The target is a universal stress protein from Desulfomonile tiedjei.

Target sequence: MLTPNRILYCSDFSENSERAGRIALSYARTFEADLLVVNVINIRFLQHPALIGLPVYGDAVDSVEKRAEEQLREISERFKRQMPAVQTFSRKGIPGEEILKLAEEQSVDLIIMGTHGRTGLSHLLVGSTAEHVVRMAKCPVLTVKSQD

Starting binder sequence: DNDNELNFTDEQIKAIYLFAVKEVRKAIANGEDLTDEKIKELHEKEFPDFDLTEKDFEDLAYMVYMIYLALR

The two are predicted to dock like this:
Amino acid sequence: MLTPNRILYCSDFSENSERAGRIALSYARTFEADLLVVNVINIRFLQHPALIGLPVYGDAVDSVEKRAEEQLREISERFKRQMPAVQTFSRKGIPGEEILKLAEEQSVDLIIMGTHGRTGLSHLLVGSTAEHVVRMAKCPVLTVKSQD
Amino acid sequence: DNDNELNFTDEQIKAIYLFAVKEVRKAIANGEDLTDEKIKELHEKEFPDFDLTEKDFEDLAYMVYMIYLALR
């Protein structure tokens, strides 16, 4: 039997992700585990080299970086009220890959995330990020379903 | 191995992006929400031959949202 010592909460700032965060905070407090928060800026389309110089592109890149920083700060402030030692991480890349890299780097022993990110394309299907993390993670993954 | 690479030419990527900018501008002008489901529907109709996967649509929806934040 294994109780977690270091929990990674993965946030894409969606409502589904927020529910996962509440569970992660509750678990971290209950088990007296370290709590880490990560957001990954998805660069698969957005920062593709072919887009350089196209309308809106520079502003879109700048806007996503600024928004992610602000939203992680807001999460950090909320979580620190109950867990002063919470750590936050911002990454750029392919979300599933960056989550797995961080989990290994930080010796995470439980990952908590939503089943769907912002897309919500199917309430019955696990989104591609969660599917990838569940398949490849070396530790347990707790996926939080959206409410129907 | 993974499916992180986009399987499109530079011209196809530009077309997908420019169409997204156009649709975001229309949605803002009309005061309409551009849901992830609508984005998928619009791109499937515009680019039926591009073989966009579910992962492509998830990542596309993210890009569209970021374009919206820049334009709003």

All structures and binding effects described here were predicted by computation, not measured.

## Mutant 1: K55Q

K55Q was predicted to bind about as well as the starting design, which remained the working design. In the binder's third helix, K55 had packed against target R44 and S128, placing two positive charges close together. Glutamine removed that pairing and hydrogen-bonded to S128, but gave up the packing on R44, so the changes may have cancelled.

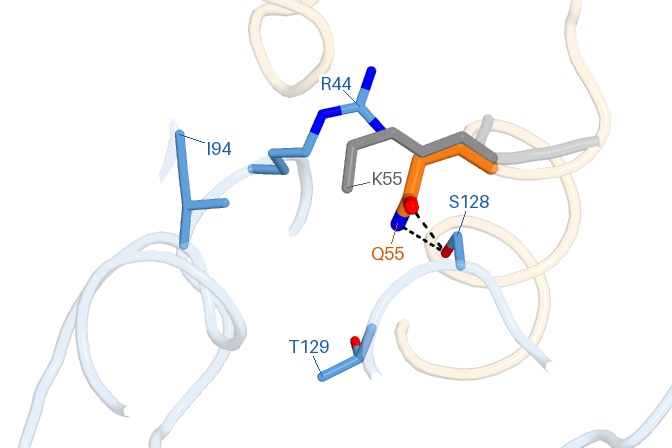
K55Q near target R44, I94 and S128, with the old side chain in gray, the new one in orange and target residues in blue. In every panel, a dashed line is a polar contact in that particular model; only those that persist from model to model count as bonds in the text.

## Mutant 2: E58I

Predicted binding after E58I was essentially unchanged, and the glutamate stayed. Binder E58, also in the third helix, had hydrogen-bonded to both the backbone and side chain of target S128. Isoleucine cannot make those bonds and only grazed target T119, L124 and S128, which suggested that they were dispensable here.

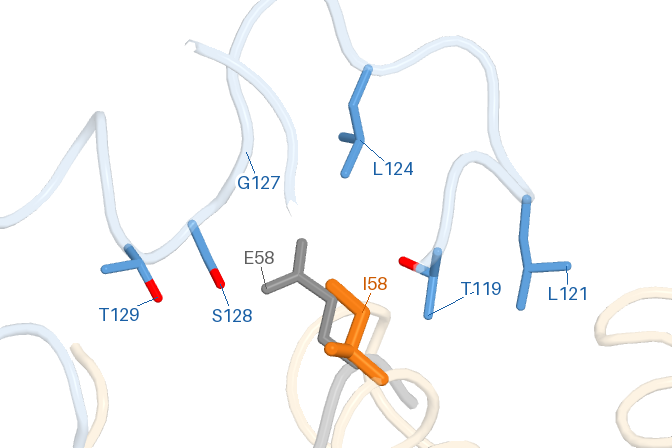
E58I beside target T119, L124 and S128.

## Mutant 3: F57L

F57L was classed as preserving predicted affinity and was not kept. Binder F57, in the third helix, had only brushed target L121, and the smaller leucine made no lasting contact. There was apparently little to lose at this edge of the interface.

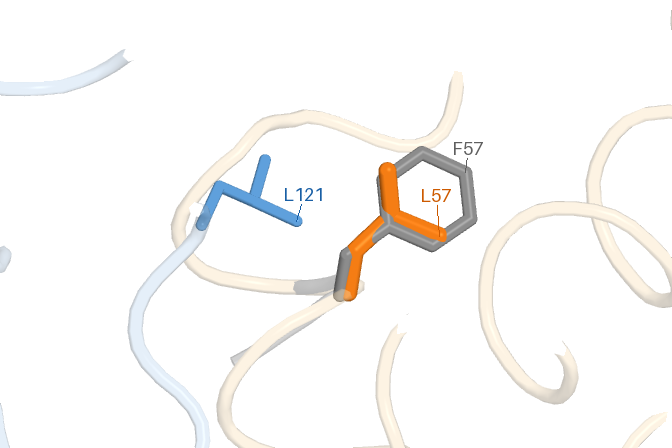
F57L near target L121.

## Mutant 4: L6D

L6D behaved in the model much like the working design and was set aside. Leucine in the binder's N-terminal loop had packed against target R44 and F45, whereas aspartate barely reached R44 and H48. The backbone hydrogen bonds from binder N4 and E5 to R44 also disappeared. The contacts did not explain why these losses cost so little.

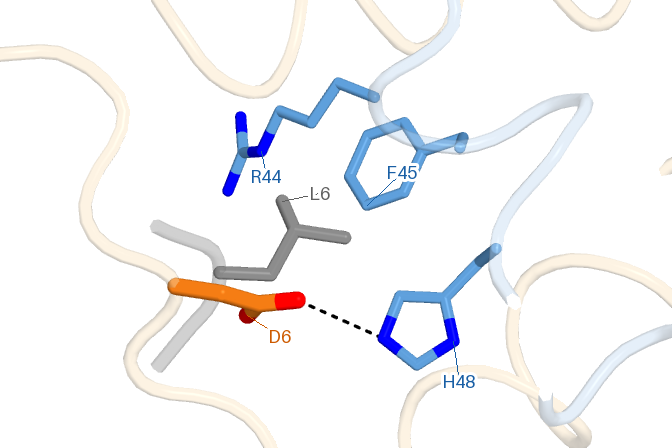
L6D near target R44, F45 and H48.

## Mutant 5: D3Y

Binding after D3Y was predicted to be stronger, and this became the working design. Binder D3, in the same loop, had scarcely touched target R44. Tyrosine packed against target I94, G96, E97 and H132 and hydrogen-bonded to the G96 backbone. A broad ring with a polar tip plausibly suited this mixed surface. Elsewhere, binder D1 gained a salt bridge to target R135, while binder D36 lost one to target R118.

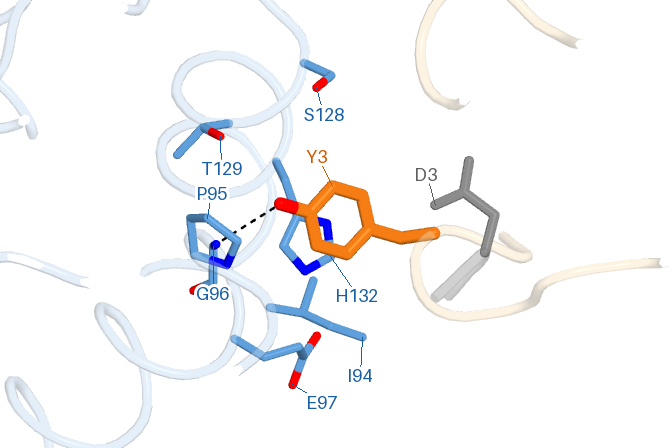
D3Y against target I94, G96, E97 and H132.

## Mutant 6: M66F

M66F came out as neutral for predicted affinity, so methionine stayed. From the binder's third helix, M66 had packed on target L46, A60, V61 and V64. Phenylalanine kept L46 and V64 but exchanged the others for target S63 and R67, while binder L69 lost its packing on S63 and V64. The ring seemed to redistribute contact without improving the fit.

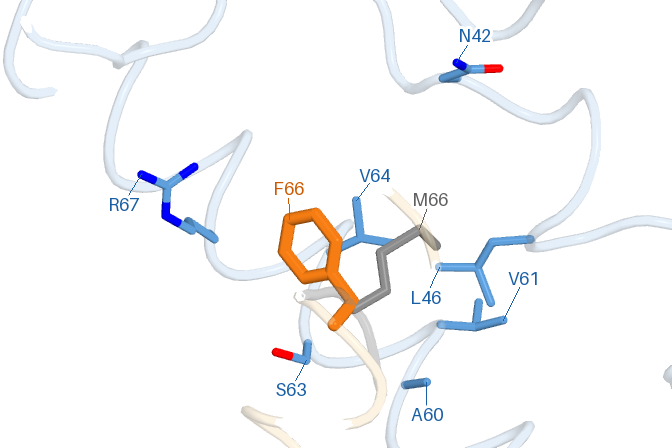
M66F among target L46, A60, V61, S63, V64 and R67.

## Mutant 7: K55E

K55E was modelled as a poorer binder and was dropped. Replacing the binder lysine near target R44 with an acid might have offered a salt bridge, but none formed, and E55 packed only on target S128. Since neutral glutamine had been tolerated, the penalty may have come from adding negative charge beside binder E54, D56, E58 and D59.

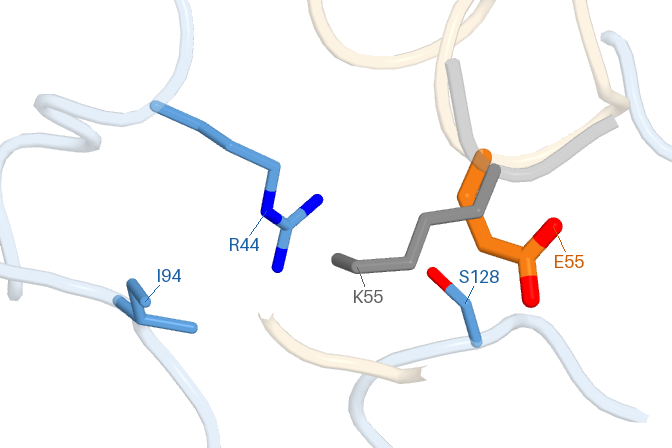
K55E near target R44, I94 and S128.

## Mutant 8: D1S

Computed binding after D1S was about the same, and aspartate was retained. The binder's first residue had formed a salt bridge with target R135, while serine found no steady partner. An ion pair at a chain end, probably mobile and exposed to water, seemed to be worth little.

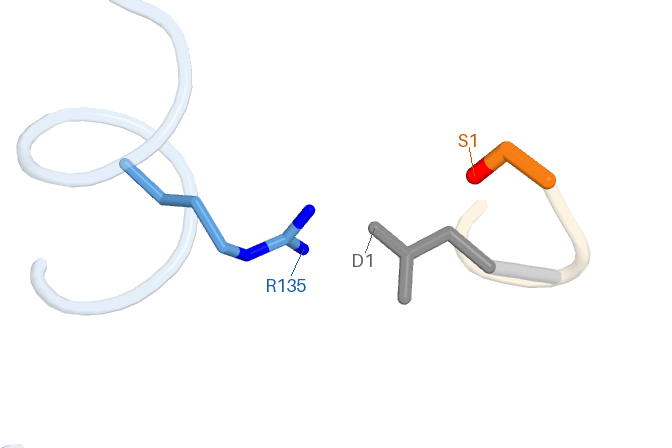
D1S near target R135.

## Mutant 9: E54Q

E54Q was predicted to enhance affinity and joined D3Y in the working design. Binder E54, in the third helix, had only skimmed target L121, S122 and H123, and glutamine just grazed target L125. Direct contacts did not account for the gain. Removing a charge from this acidic stretch of the binder may have helped, which would agree with K55E.

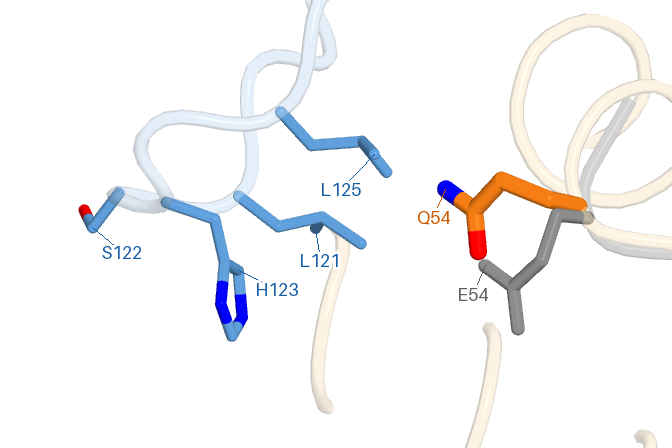
E54Q near target L121, S122, H123 and L125.

## Mutant 10: L6G, Y17K and R25F

The combination of L6G, Y17K and R25F was predicted to be a severely compromised binder and was discarded. No reliable bound arrangement emerged, so only the old contacts could be read. Binder L6 had packed on target R44 and F45, and binder R25, in the first helix, had brushed target P55 and V56. Y17, in that same helix, had packed on target L46, L51, L54 and Y57 and hydrogen-bonded to the backbone of P55 and Y57. Putting lysine into that hydrophobic site was the likeliest cause, although this mutant could not isolate it.

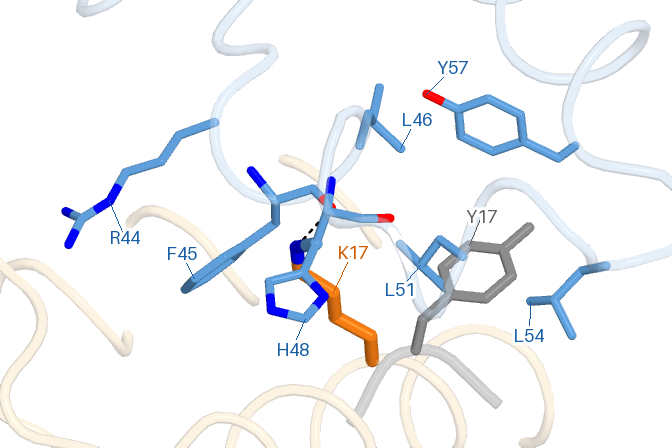
Y17K with target L46, L51, L54 and Y57.

## Mutant 11: D1A, E37F and E58R

With D1A, E37F and E58R together, predicted binding was much weaker, and none was kept. Binder position 1 had no stable contact before or after, and position 37, in the second helix, only grazed target L121 either way. R58 kept a hydrogen bond to target S128 but lost the glutamate's bond to its backbone and the packing on S128 and T119. Binder K55 also came away from target R44 and S128. Because E58I had been tolerated, lost hydrogen bonds alone seemed insufficient; arginine's length or charge may have mattered, as may the other substitutions.

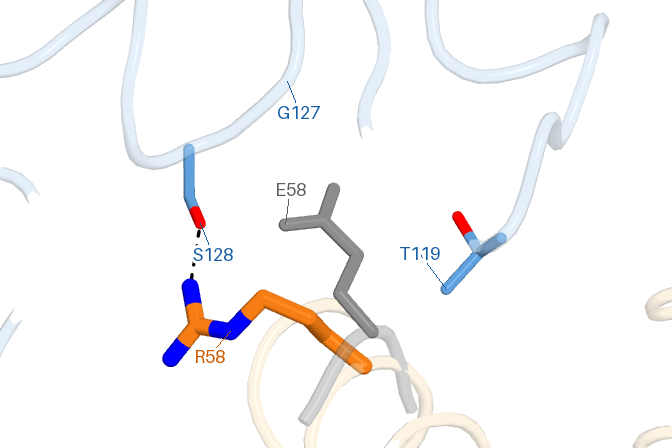
E58R beside target T119, G127 and S128.

## Mutant 12: A61P

A61P was classed as lowering predicted affinity and was not adopted. In the binder's third helix, alanine had by now only light contact with target T119, and proline packed against it. However, binder E5 lost its backbone hydrogen bond to target R44, and binder Y17 lost contact with target L46. Proline lacks the backbone NH that a helix normally uses, and may have shifted the binder unfavorably in this sequence background.

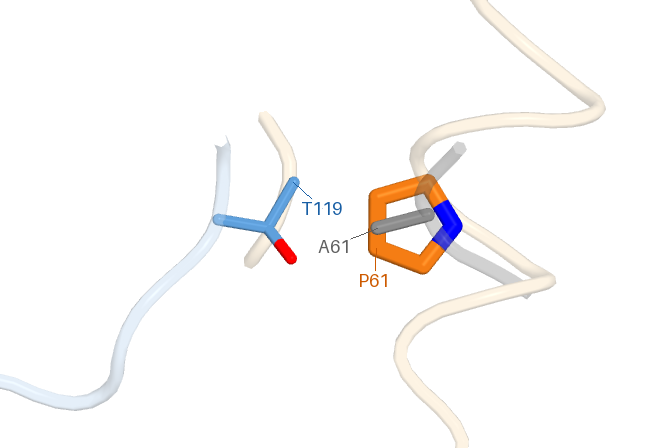
A61P beside target T119.

## Mutant 13: Y17F

Y17F behaved as a far poorer binder in the prediction, so tyrosine stayed. The ring still packed on target L51, L54 and Y57, and traded L46 for V56, but without the hydroxyl it could not hydrogen-bond to the backbone of P55 and Y57. Binder Y3 also lost its hold on target G96. The hydroxyl probably fixed the first helix in place by satisfying backbone groups in an otherwise hydrophobic site.

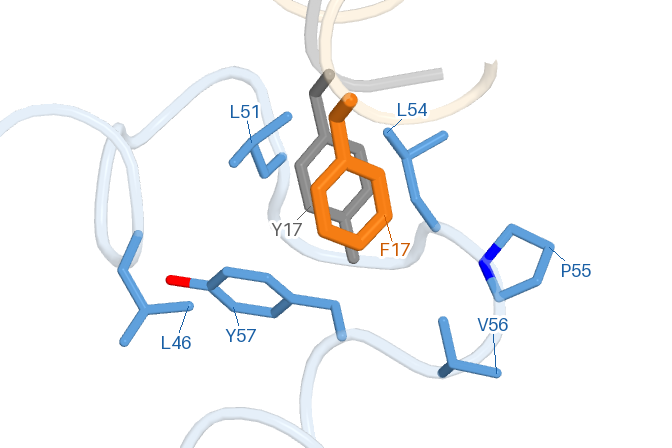
Y17F among target L46, L51, L54, P55, V56 and Y57.

## Mutant 14: Y3F, E5K and E37D

Binding after Y3F, E5K and E37D was predicted to be weaker, and the working design stood. Binder F3 left the site that tyrosine had occupied on target I94, G96, E97 and H132, and K5 lost the backbone hydrogen bond that E5 had made to target R44. Both merely brushed R44. Binder D37, meanwhile, gained packing on target L121 and a hydrogen bond to S122. The displaced N-terminal loop may have outweighed that gain, but no single substitution could be blamed.

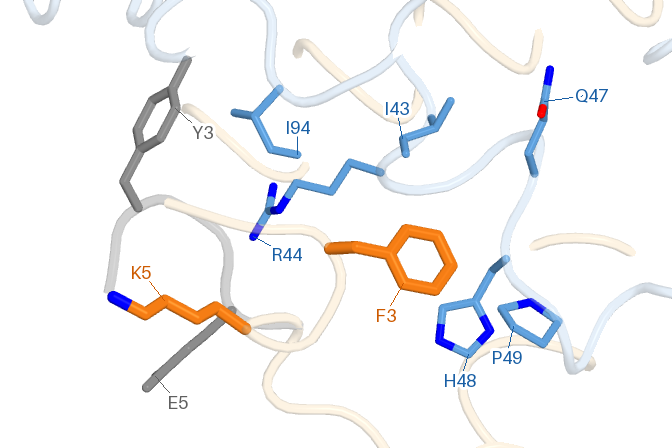
Y3F and E5K near target R44, H48 and I94, with the old binder laid onto the new pose.

## Mutant 15: N4G, A61P and M66A

Together, N4G, A61P and M66A were predicted to enhance affinity, and all three entered the working design. Binder G4 gave up the asparagine's packing on target I94 and E97, P61 packed on target T119, and A66 kept the methionine's contacts with target L46, A60 and V64 while losing V61. Binder D36 gained a hydrogen bond to the target G120 backbone, and binder D56 packed on target F45. Since A61P alone had been unfavorable, its partners either outweighed it or changed its effect. A smaller residue at 66 may have let the proline-containing helix settle differently, though that was not tested separately.

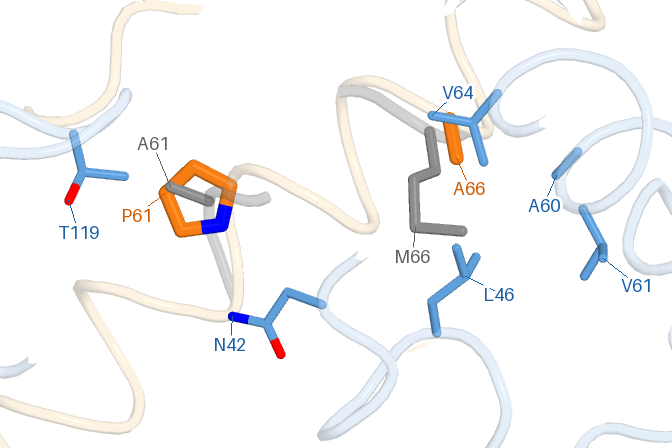
M66A and A61P facing target L46, A60, V64 and T119.

## Mutant 16: A66V

A66V was modelled as a much weaker binder and was rejected. Valine touched the same target residues as alanine, L46, A60 and V64, but binder Y62 lost target I41, binder Y65 lost target V64, and binder D36 lost its bond to target G120. Size alone was an incomplete explanation, since methionine and phenylalanine had both fitted earlier. Valine branches close to the backbone and is less comfortable in a helix, so it may have disturbed the seating of one that now carried P61.

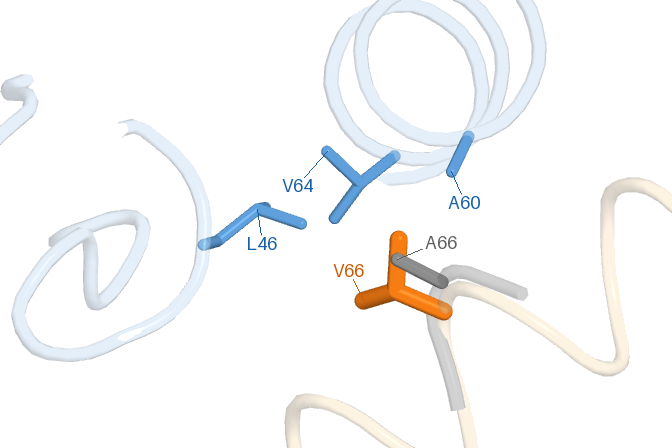
A66V against target L46, A60 and V64.

## What this target wants from a binder

The best design was mutant 15, carrying D3Y, N4G, E54Q, A61P and M66A, and it was predicted to bind far better than the start.

Final binder sequence: DNYGELNFTDEQIKAIYLFAVKEVRKAIANGEDLTDEKIKELHEKEFPDFDLTQKDFEDLPYMVYAIYLALR

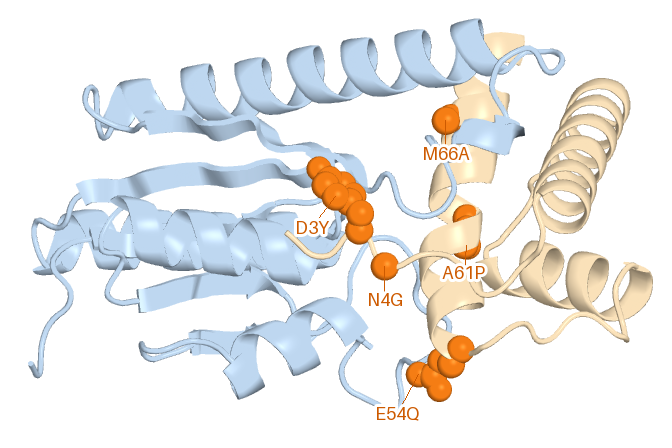
The final complex, with the target in pale blue, the binder in pale orange and side chains that differ from the start as orange spheres.

The predictions favored tyrosine at binder position 17, with its ring on target L51, L54 and Y57 and its hydroxyl bonded to the target backbone. Binder I13, K14 and L18 packed on the same region. Along the third helix, binder D56 and D59 formed salt bridges with target R44, L60 and M63 covered target F45, and Y62, Y65 and L69 packed around target V64. These acidic, aliphatic and aromatic side chains matched their partners, but were never varied.

The models also favored glutamine over glutamate at binder 54, and alanine at 66 in company with G4 and P61. Tyrosine at 3 helped when introduced, although it was no longer among the steady contacts in the confidently modelled final interface. Binder positions 1, 6, 57 and 58 each tolerated the single substitution tried there. The predictions argued against losing the Y17 hydroxyl, placing glutamate at 55, putting valine at 66 in the final background, or introducing proline at 61 on its own.